Single changes to a minibinder against a bacterial DUF6314 domain-containing protein

Target sequence: MPPAHDPWPALTDVLNRLRRVRQLRFESRSAAGTGWDGEGKGGVAVGEPAPGVLVFEEQGHWQAAAPGREPTAFRNVFRWSALPSGALRLEHLRRGPEQPVFLFDMAPAAEGHWREIEAHQCAADRYAATLVCEGPLLQVRWTIAGPRKREAIHYTYGP

Starting binder, 84 residues: MLEQIKEIKEKFKKAKTPIQLPDTFLELNKVILKLEEIGTEEAKELADIAFNLAEKRAYKAATGSDDDDYEGGQYSFPFYIIFY

A model of the two together, with the target as the first chain:
């Protein structure tokens, strides 16, 4: 059945793009000199436990920019969920799917561009995110700004 | 593994600057991943203790607070602590 009756074609498109993700590269940069500058790469296993609910099990290695550091393994679990409103919800599942940590609801800002509807605020730190579709790639940019943080993380998801 | 977690907790208490924080945090990450690989009920319980220690330290790093009552995982630093 063609999606001519799809009320949220931008959401359908980004979900299909997320379903195809298999690889992750990222870079981390701190303007606050925290020692967390580095680059990472890894794999993403995408599950779909319910229609429009995607679980990203991410793992790989991060390499600090500072000399003399060994690569460090990492693991993350995210959940991307389509909402009836046409928004895209992002949650972290460190404590399992029954105890999610809400991060953002995102909405289209332009064709292929998504932004948080409301910044995630945690104590004095403000978290913001964008997701940009670029061909087969998804660029997710996170920023954290606070009294002791000025961090930026740029994720590149691909097939 | 509990003893390794206690040693790491003591290192966090003694850390003076952000430079020491990444090394100690990365050490804790290695412990967490090893426990999750083992996967027994006891290892999962220890991994949760270690992860709560990481969250508490990230909260302190974000806020400057020594709030020992912090329980939730709202903070993450670049790997597993930035995206809570």
């Amino acid at each position: 059945m063609p999606p001519a009756h799809d009320p949220w074609p931008a959401l359908t498109d980004v979900l299909n793009r997320l379903r195809r993700v298999r690889q992750l590269r990222f870079e981390s940069r701190s303007a606050a000199g925290t020692g967390w500058d580095g680059e990472g790469k890894g794999g993403v296993a995408v599950g779909e436990p319910a229609p429009g609910v995607l679980v990203f099990e991410e793992q790989g290695h991060w390499q600090a920019a500072a000399p003399g550091r060994e690569p460090t393994a990492f693991r993350n679990v995210f959940r991307w969920s389509a909402l009836p409103s046409g928004a895209l919800r992002l949650e972290h599942l460190r404590r399992g799917p029954e105890q999610p940590v809400f991060l953002f609801d995102m909405a289209p800002a332009a064709e292929g561009h998504w932004r948080e509807i409301e910044a995630h605020q945690c104590a004095a730190d403000r978290y913001a995110a964008t997701l940009v579709c670029e061909g087969p790639l998804l660029q997710v940019r996170w920023t954290i700004a606070g009294p002791r943080k000025r961090e930026a993380i740029h994720y590149t998801y691909g097939p | 593994m509990l003893e390794q977690i206690k040693e790491i907790k003591e290192k966090f208490k003694k850390a003076k600057t952000p430079i020491q924080l990444p090394d100690t945090f990365l050490e804790l990450n290695k412990v967490i991943l090893k426990l999750e690989e083992i996967g027994t009920e006891e290892a999962k319980e220890l991994a949760d203790i270690a992860f709560n220690l990481a969250e508490k330290r990230a909260y302190k790093a974000a806020t400057g607070s020594d709030d020992d009552d912090y329980e939730g995982g709202q903070y993450s630093f670049p790997f597993y602590i930035i995206f809570y």

The site spanned several target strands and their neighbouring loops. On binder helix 2, Pro22, Phe25 and Leu26 covered a patch around target Trp36 and Trp62, while Asp23 and Glu36 paired with target Arg69 and Arg75. Binder helix 3 met target Arg95 through Asp48, Asn52 and Glu55, and the binder's aromatic C-terminal loop lay against target His92, Arg94, Cys122 and Ile153. All structures and outcomes here were computed rather than measured, so every statement about binding is a prediction from a modelled interface.

Each mutant was compared with the working design, meaning the best one so far, beginning with the starting binder.

1. L33V gave a poorer predicted binder. Leu33, on binder helix 2, had rested against target Ala73 and Arg75, and the mutant could not be placed reliably on the target. Valine is shorter and less suited to a helix, either of which may have mattered. Leucine stayed.

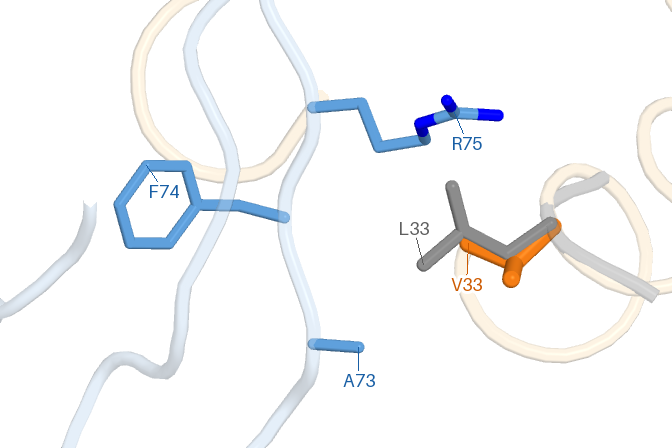
L33V beside target Ala73, Phe74 and Arg75, with the old side chain in gray, the new one in orange and target residues in blue. Each close-up shows one of several predicted models, with close polar atoms joined by dashes; the description keeps to bonds found in a majority of the models.

2. P18L also made a poorer predicted binder and was dropped. Pro18, on binder helix 2, had only grazed target Thr34, and the leucine version had no dependable binding mode. So light a contact did not explain the loss, though proline's restricted backbone may have helped shape this part of the helix.

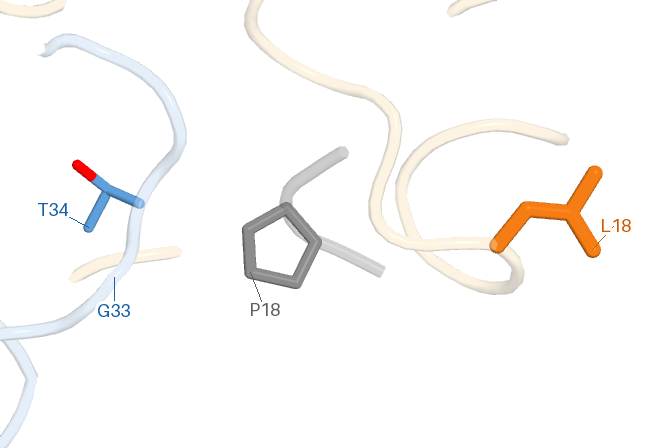
P18L near target Gly33 and Thr34, with the mutant laid onto the earlier design's pose.

3. With Y75T, the mutant was neither a better nor a poorer predicted binder. Threonine in this binder loop position lay against target Cys122, as tyrosine had, although the binder shifted and its Gln74 lost contact with that cysteine. The ring seemed dispensable at this stage, but the change brought no gain and was not kept.

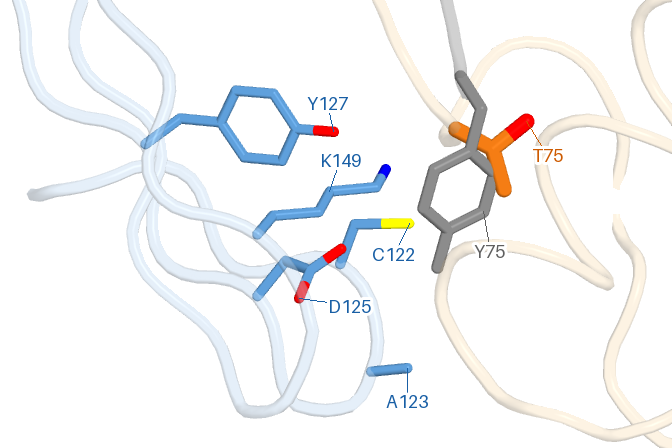
Y75T with target Cys122, Ala123 and Tyr127.

4. A62S produced a far better predicted binder. Ala62, on binder helix 3, had only brushed target Asp125, Arg148 and Lys149. Serine hydrogen-bonded to target Asp125 and the backbone of Ala124, while its own backbone bonded to target Arg148. The binder also shifted, bringing its Pro78 onto target Tyr127 and taking its Gln74 off target Cys122. The small hydroxyl probably satisfied polar groups that a methyl could not. This mutant became the working design.

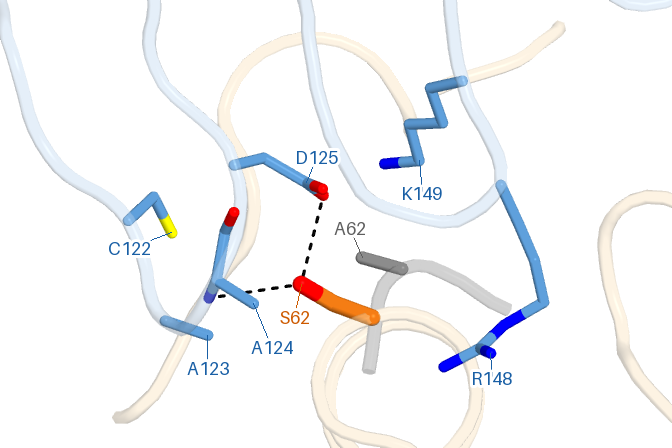
A62S among target Ala124, Asp125, Arg148 and Lys149.

5. E36N left a far poorer predicted binder. Glu36, on binder helix 2, had formed a salt bridge with target Arg75, whereas asparagine found no lasting partner. Being neutral and shorter, it presumably lacked both the charge and the reach for that arginine. Glutamate was retained.

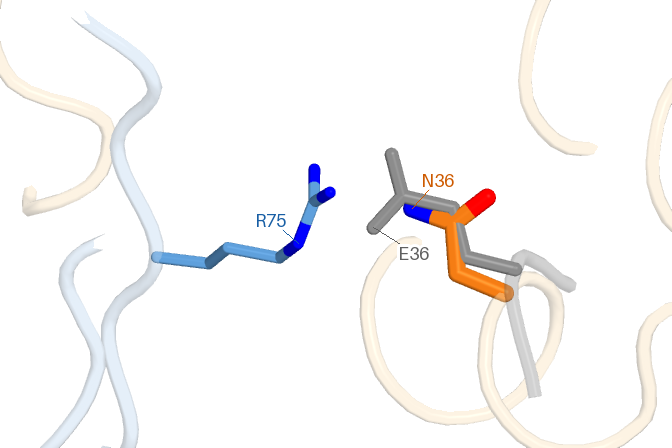
E36N next to target Arg75.

6. The K60Q mutant was a poorer predicted binder and was set aside. On binder helix 3, lysine and glutamine alike made only glancing contact with target Arg148. Farther away, binder Phe83 came off target Trp36, so the cost may have been indirect; the local contacts offered no explanation.

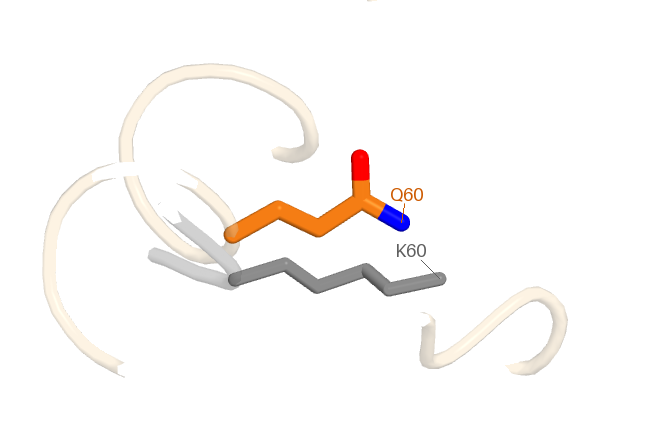
K60Q, with no target residue close enough to be drawn.

7. T24V likewise yielded a poorer predicted binder. Neither side chain at this binder helix 2 position touched the target consistently. Binder Ile82 gained packing against target Ile153, but binder Ile19 left target Thr34, and binder Ser62 lost its backbone hydrogen bond to target Arg148. Replacing a hydroxyl with a methyl may have altered how the helices sat. Threonine stayed.

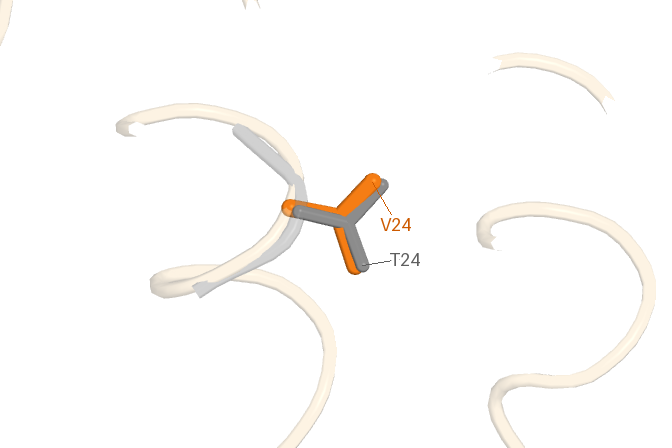
T24V, with no target residue within drawing range.

8. S62R resulted in a far poorer predicted binder. Binder Ser62 had hydrogen-bonded to target Ala124, Asp125 and Arg148, and with arginine no trustworthy complex emerged. Although target Asp125 offered an opposite charge, arginine was probably too large for a spot that accepted alanine and preferred serine. Target Arg148 and Lys149 may also have repelled it. Serine was kept.

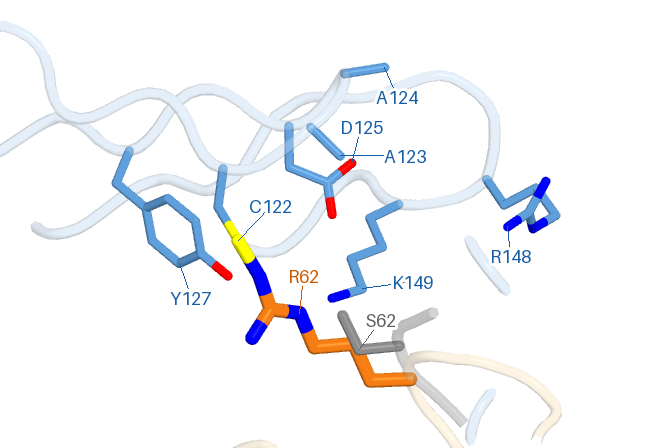
S62R amid target Ala124, Asp125, Arg148 and Lys149.

9. A61L was a far poorer predicted binder too, and was discarded. Ala61, on binder helix 3, had hydrogen-bonded through its backbone to target Arg148, and the mutant's placement was uncertain. Leucine offers the same backbone groups, which suggested that its bulk was the trouble.

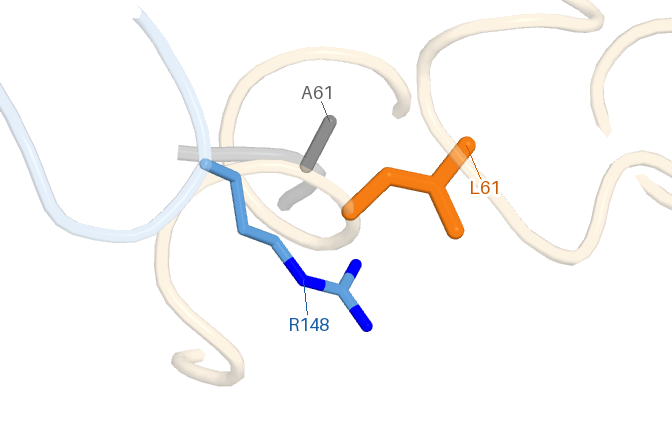
A61L beside target Arg148.

10. After D23W, the design was a far poorer predicted binder. Asp23, on binder helix 2, had made a salt bridge with target Arg69, and the tryptophan version did not settle convincingly on the target. Tryptophan can stack against arginine, but here a large neutral ring was apparently no substitute for the charge pair. Aspartate remained.

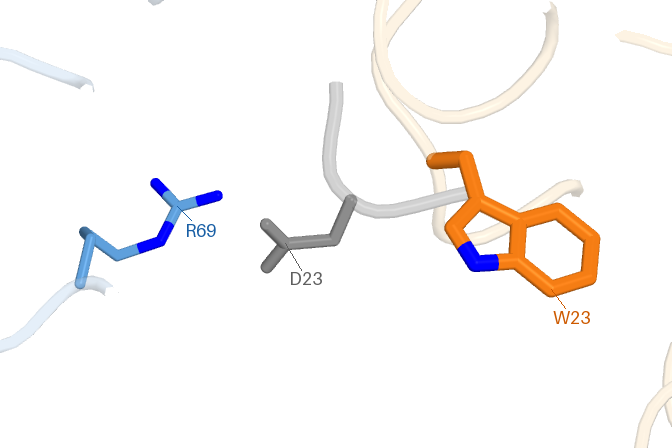
D23W near target Arg69, with the mutant laid onto the earlier design's pose.

11. L33V, this time in the design carrying Ser62, gave a far poorer predicted binder. Where binder Leu33 had packed against target Ala73 and Arg75, valine scarcely reached the arginine. A new hydrogen bond from binder Tyr75 to target Tyr127 did not compensate. Both tests of this change suggested that leucine's length mattered, and it was again retained.

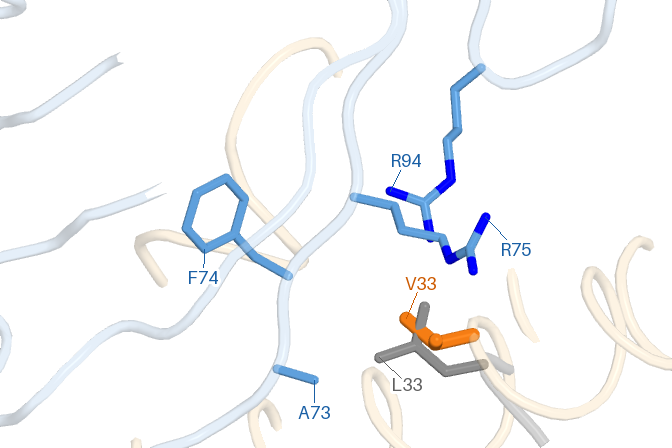
L33V with target Ala73, Phe74, Arg75 and Arg94.

12. Y84F made a better predicted binder. In the working design, the binder's terminal Tyr84 had only skimmed target Lys149, and phenylalanine touched target His92 and Arg94 just as lightly. These contacts did not account for the gain, though removing the hydroxyl may have made the ring easier to shield from water. Phe84 was carried forward alongside Ser62.

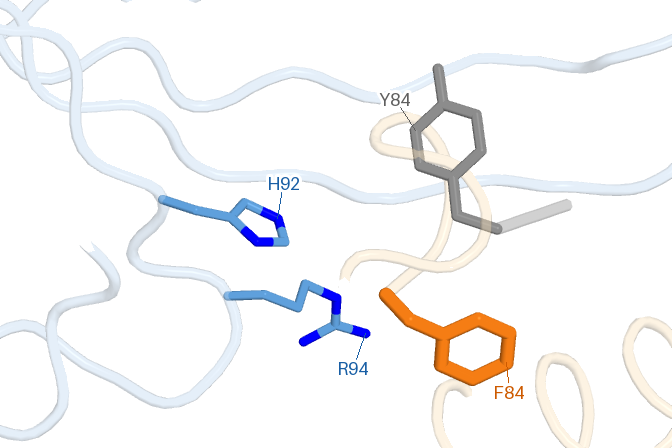
Y84F near target His92 and Arg94, with the old binder laid onto the new pose.

13. The E36M mutant came out a far poorer predicted binder. Binder Glu36 by now formed salt bridges with both target Arg75 and Arg94, while methionine merely lay against Arg75. Binder Tyr75 and Phe77 gained contacts around target Tyr127, but binder Phe51 and Pro78 lost their packing against target Arg95 and Tyr127, respectively. Since neither asparagine nor the longer methionine could stand in, negative charge was the likely requirement. Glutamate stayed.

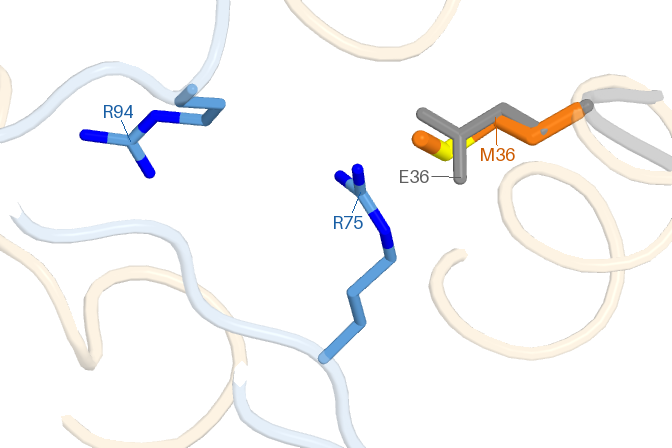
E36M beside target Arg75 and Arg94.

14. P22R led to a better predicted binder. Pro22, on binder helix 2, had sat against target Gly35 and Trp36. Arginine kept that packing, extended it to target Trp62 and hydrogen-bonded to the backbone of target Gly35. Its long chain and flat, charged tip suit aromatic surfaces, which plausibly outweighed the like charge of nearby target Arg69. Elsewhere, binder Pro18 settled onto target Thr34, and a backbone hydrogen bond from binder Phe79 replaced the packing of binder Pro78 at target Tyr127. Binder Ala61 and Thr63 lost their backbone bonds to target Arg148. Arg22 joined the working design.

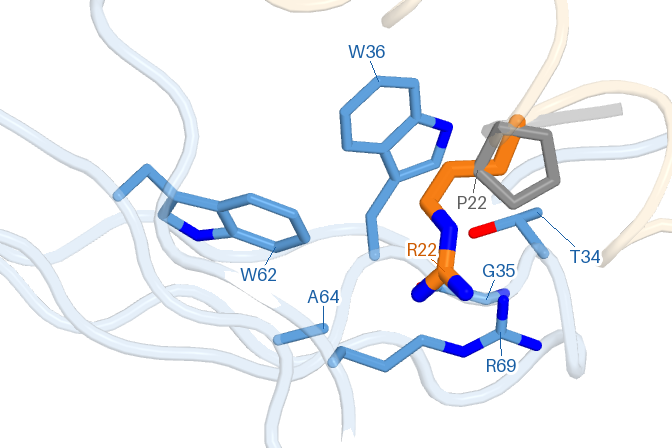
P22R among target Gly35, Trp36, Trp62 and Arg69.

15. F79M gave a comparable predicted binder and was not adopted. Phe79, in the binder's terminal loop, had bonded through its backbone to target Tyr127, whereas methionine only brushed target Lys149. Binder Tyr80 also lost its packing against target Glu151, and binder Ile82 its backbone bond to target Asn76. Why these losses cost so little was unclear.

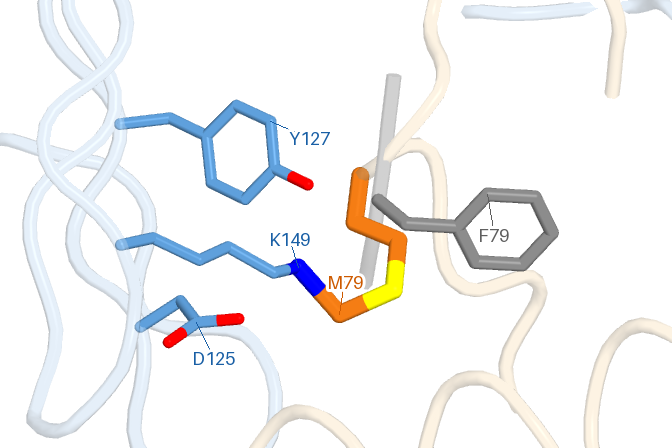
F79M with target Asp125, Tyr127 and Lys149.

16. With I81M, the design was about as good a predicted binder as before. Binder Ile81, in the same loop, had packed against target Phe78 and Trp142 and made a backbone hydrogen bond to target Asn76; methionine kept only a faint contact with Asn76. Binder Pro78 and Phe79 lost backbone bonds to target Tyr127, and binder Tyr80 its packing against target Glu151. The contacts did not explain the even result, unless the loop had several similarly favorable arrangements. Isoleucine stayed.

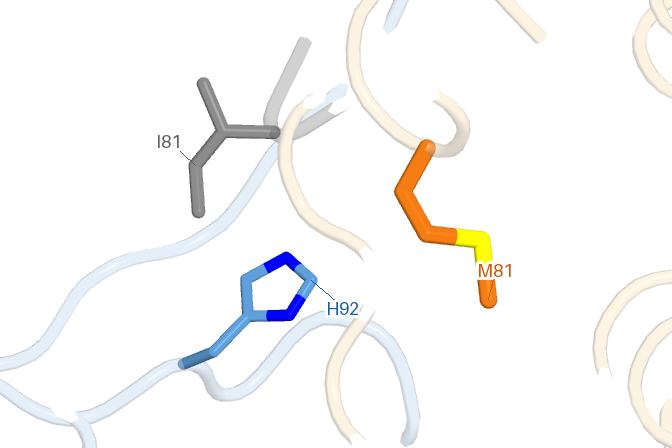
I81M near target His92, with the old binder laid onto the new pose.

The best design overall combined A62S, Y84F and P22R. It was a far better predicted binder than the start, and its interface was modelled with confidence.

Final sequence: MLEQIKEIKEKFKKAKTPIQLRDTFLELNKVILKLEEIGTEEAKELADIAFNLAEKRAYKASTGSDDDDYEGGQYSFPFYIIFF

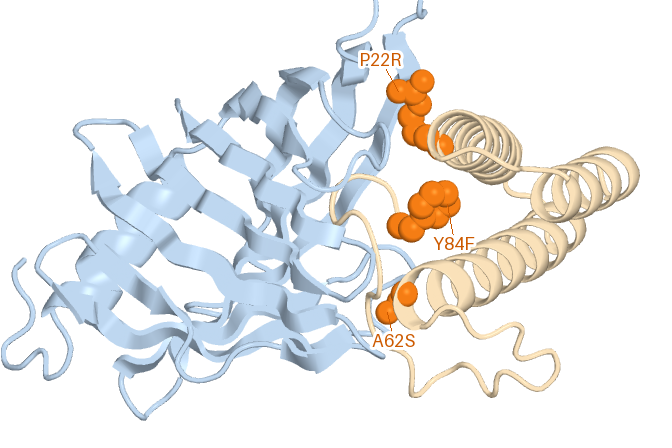
The whole final complex, with the target in pale blue, the binder in pale orange and the side chains from P22R, A62S and Y84F as orange spheres.

Taken together, the predictions favored acidic binder residues opposite the target's arginines: Asp23 at target Arg69, and Glu36 at target Arg75 and Arg94. Binder Asp48 and Glu55 paired similarly with target Arg95, though neither was varied. On binder helix 2, leucine was preferred at position 33 against target Ala73, and arginine at 22 against target Gly35, Trp36 and Trp62. On helix 3, small residues fared best, with alanine at 61 and a hydrogen-bonding serine at 62 beside target Ala124 and Asp125. The binder's terminal loop covered a largely aromatic target surface, tolerated single changes at 75, 79 and 81, and did better ending in phenylalanine than in tyrosine.

The predictions argued against neutral replacements at binder positions 23 and 36, valine at 33, and bulk at 61 or 62. They also favored keeping binder Pro18, Thr24 and Lys60, even though these had little or no contact with the target when they were changed.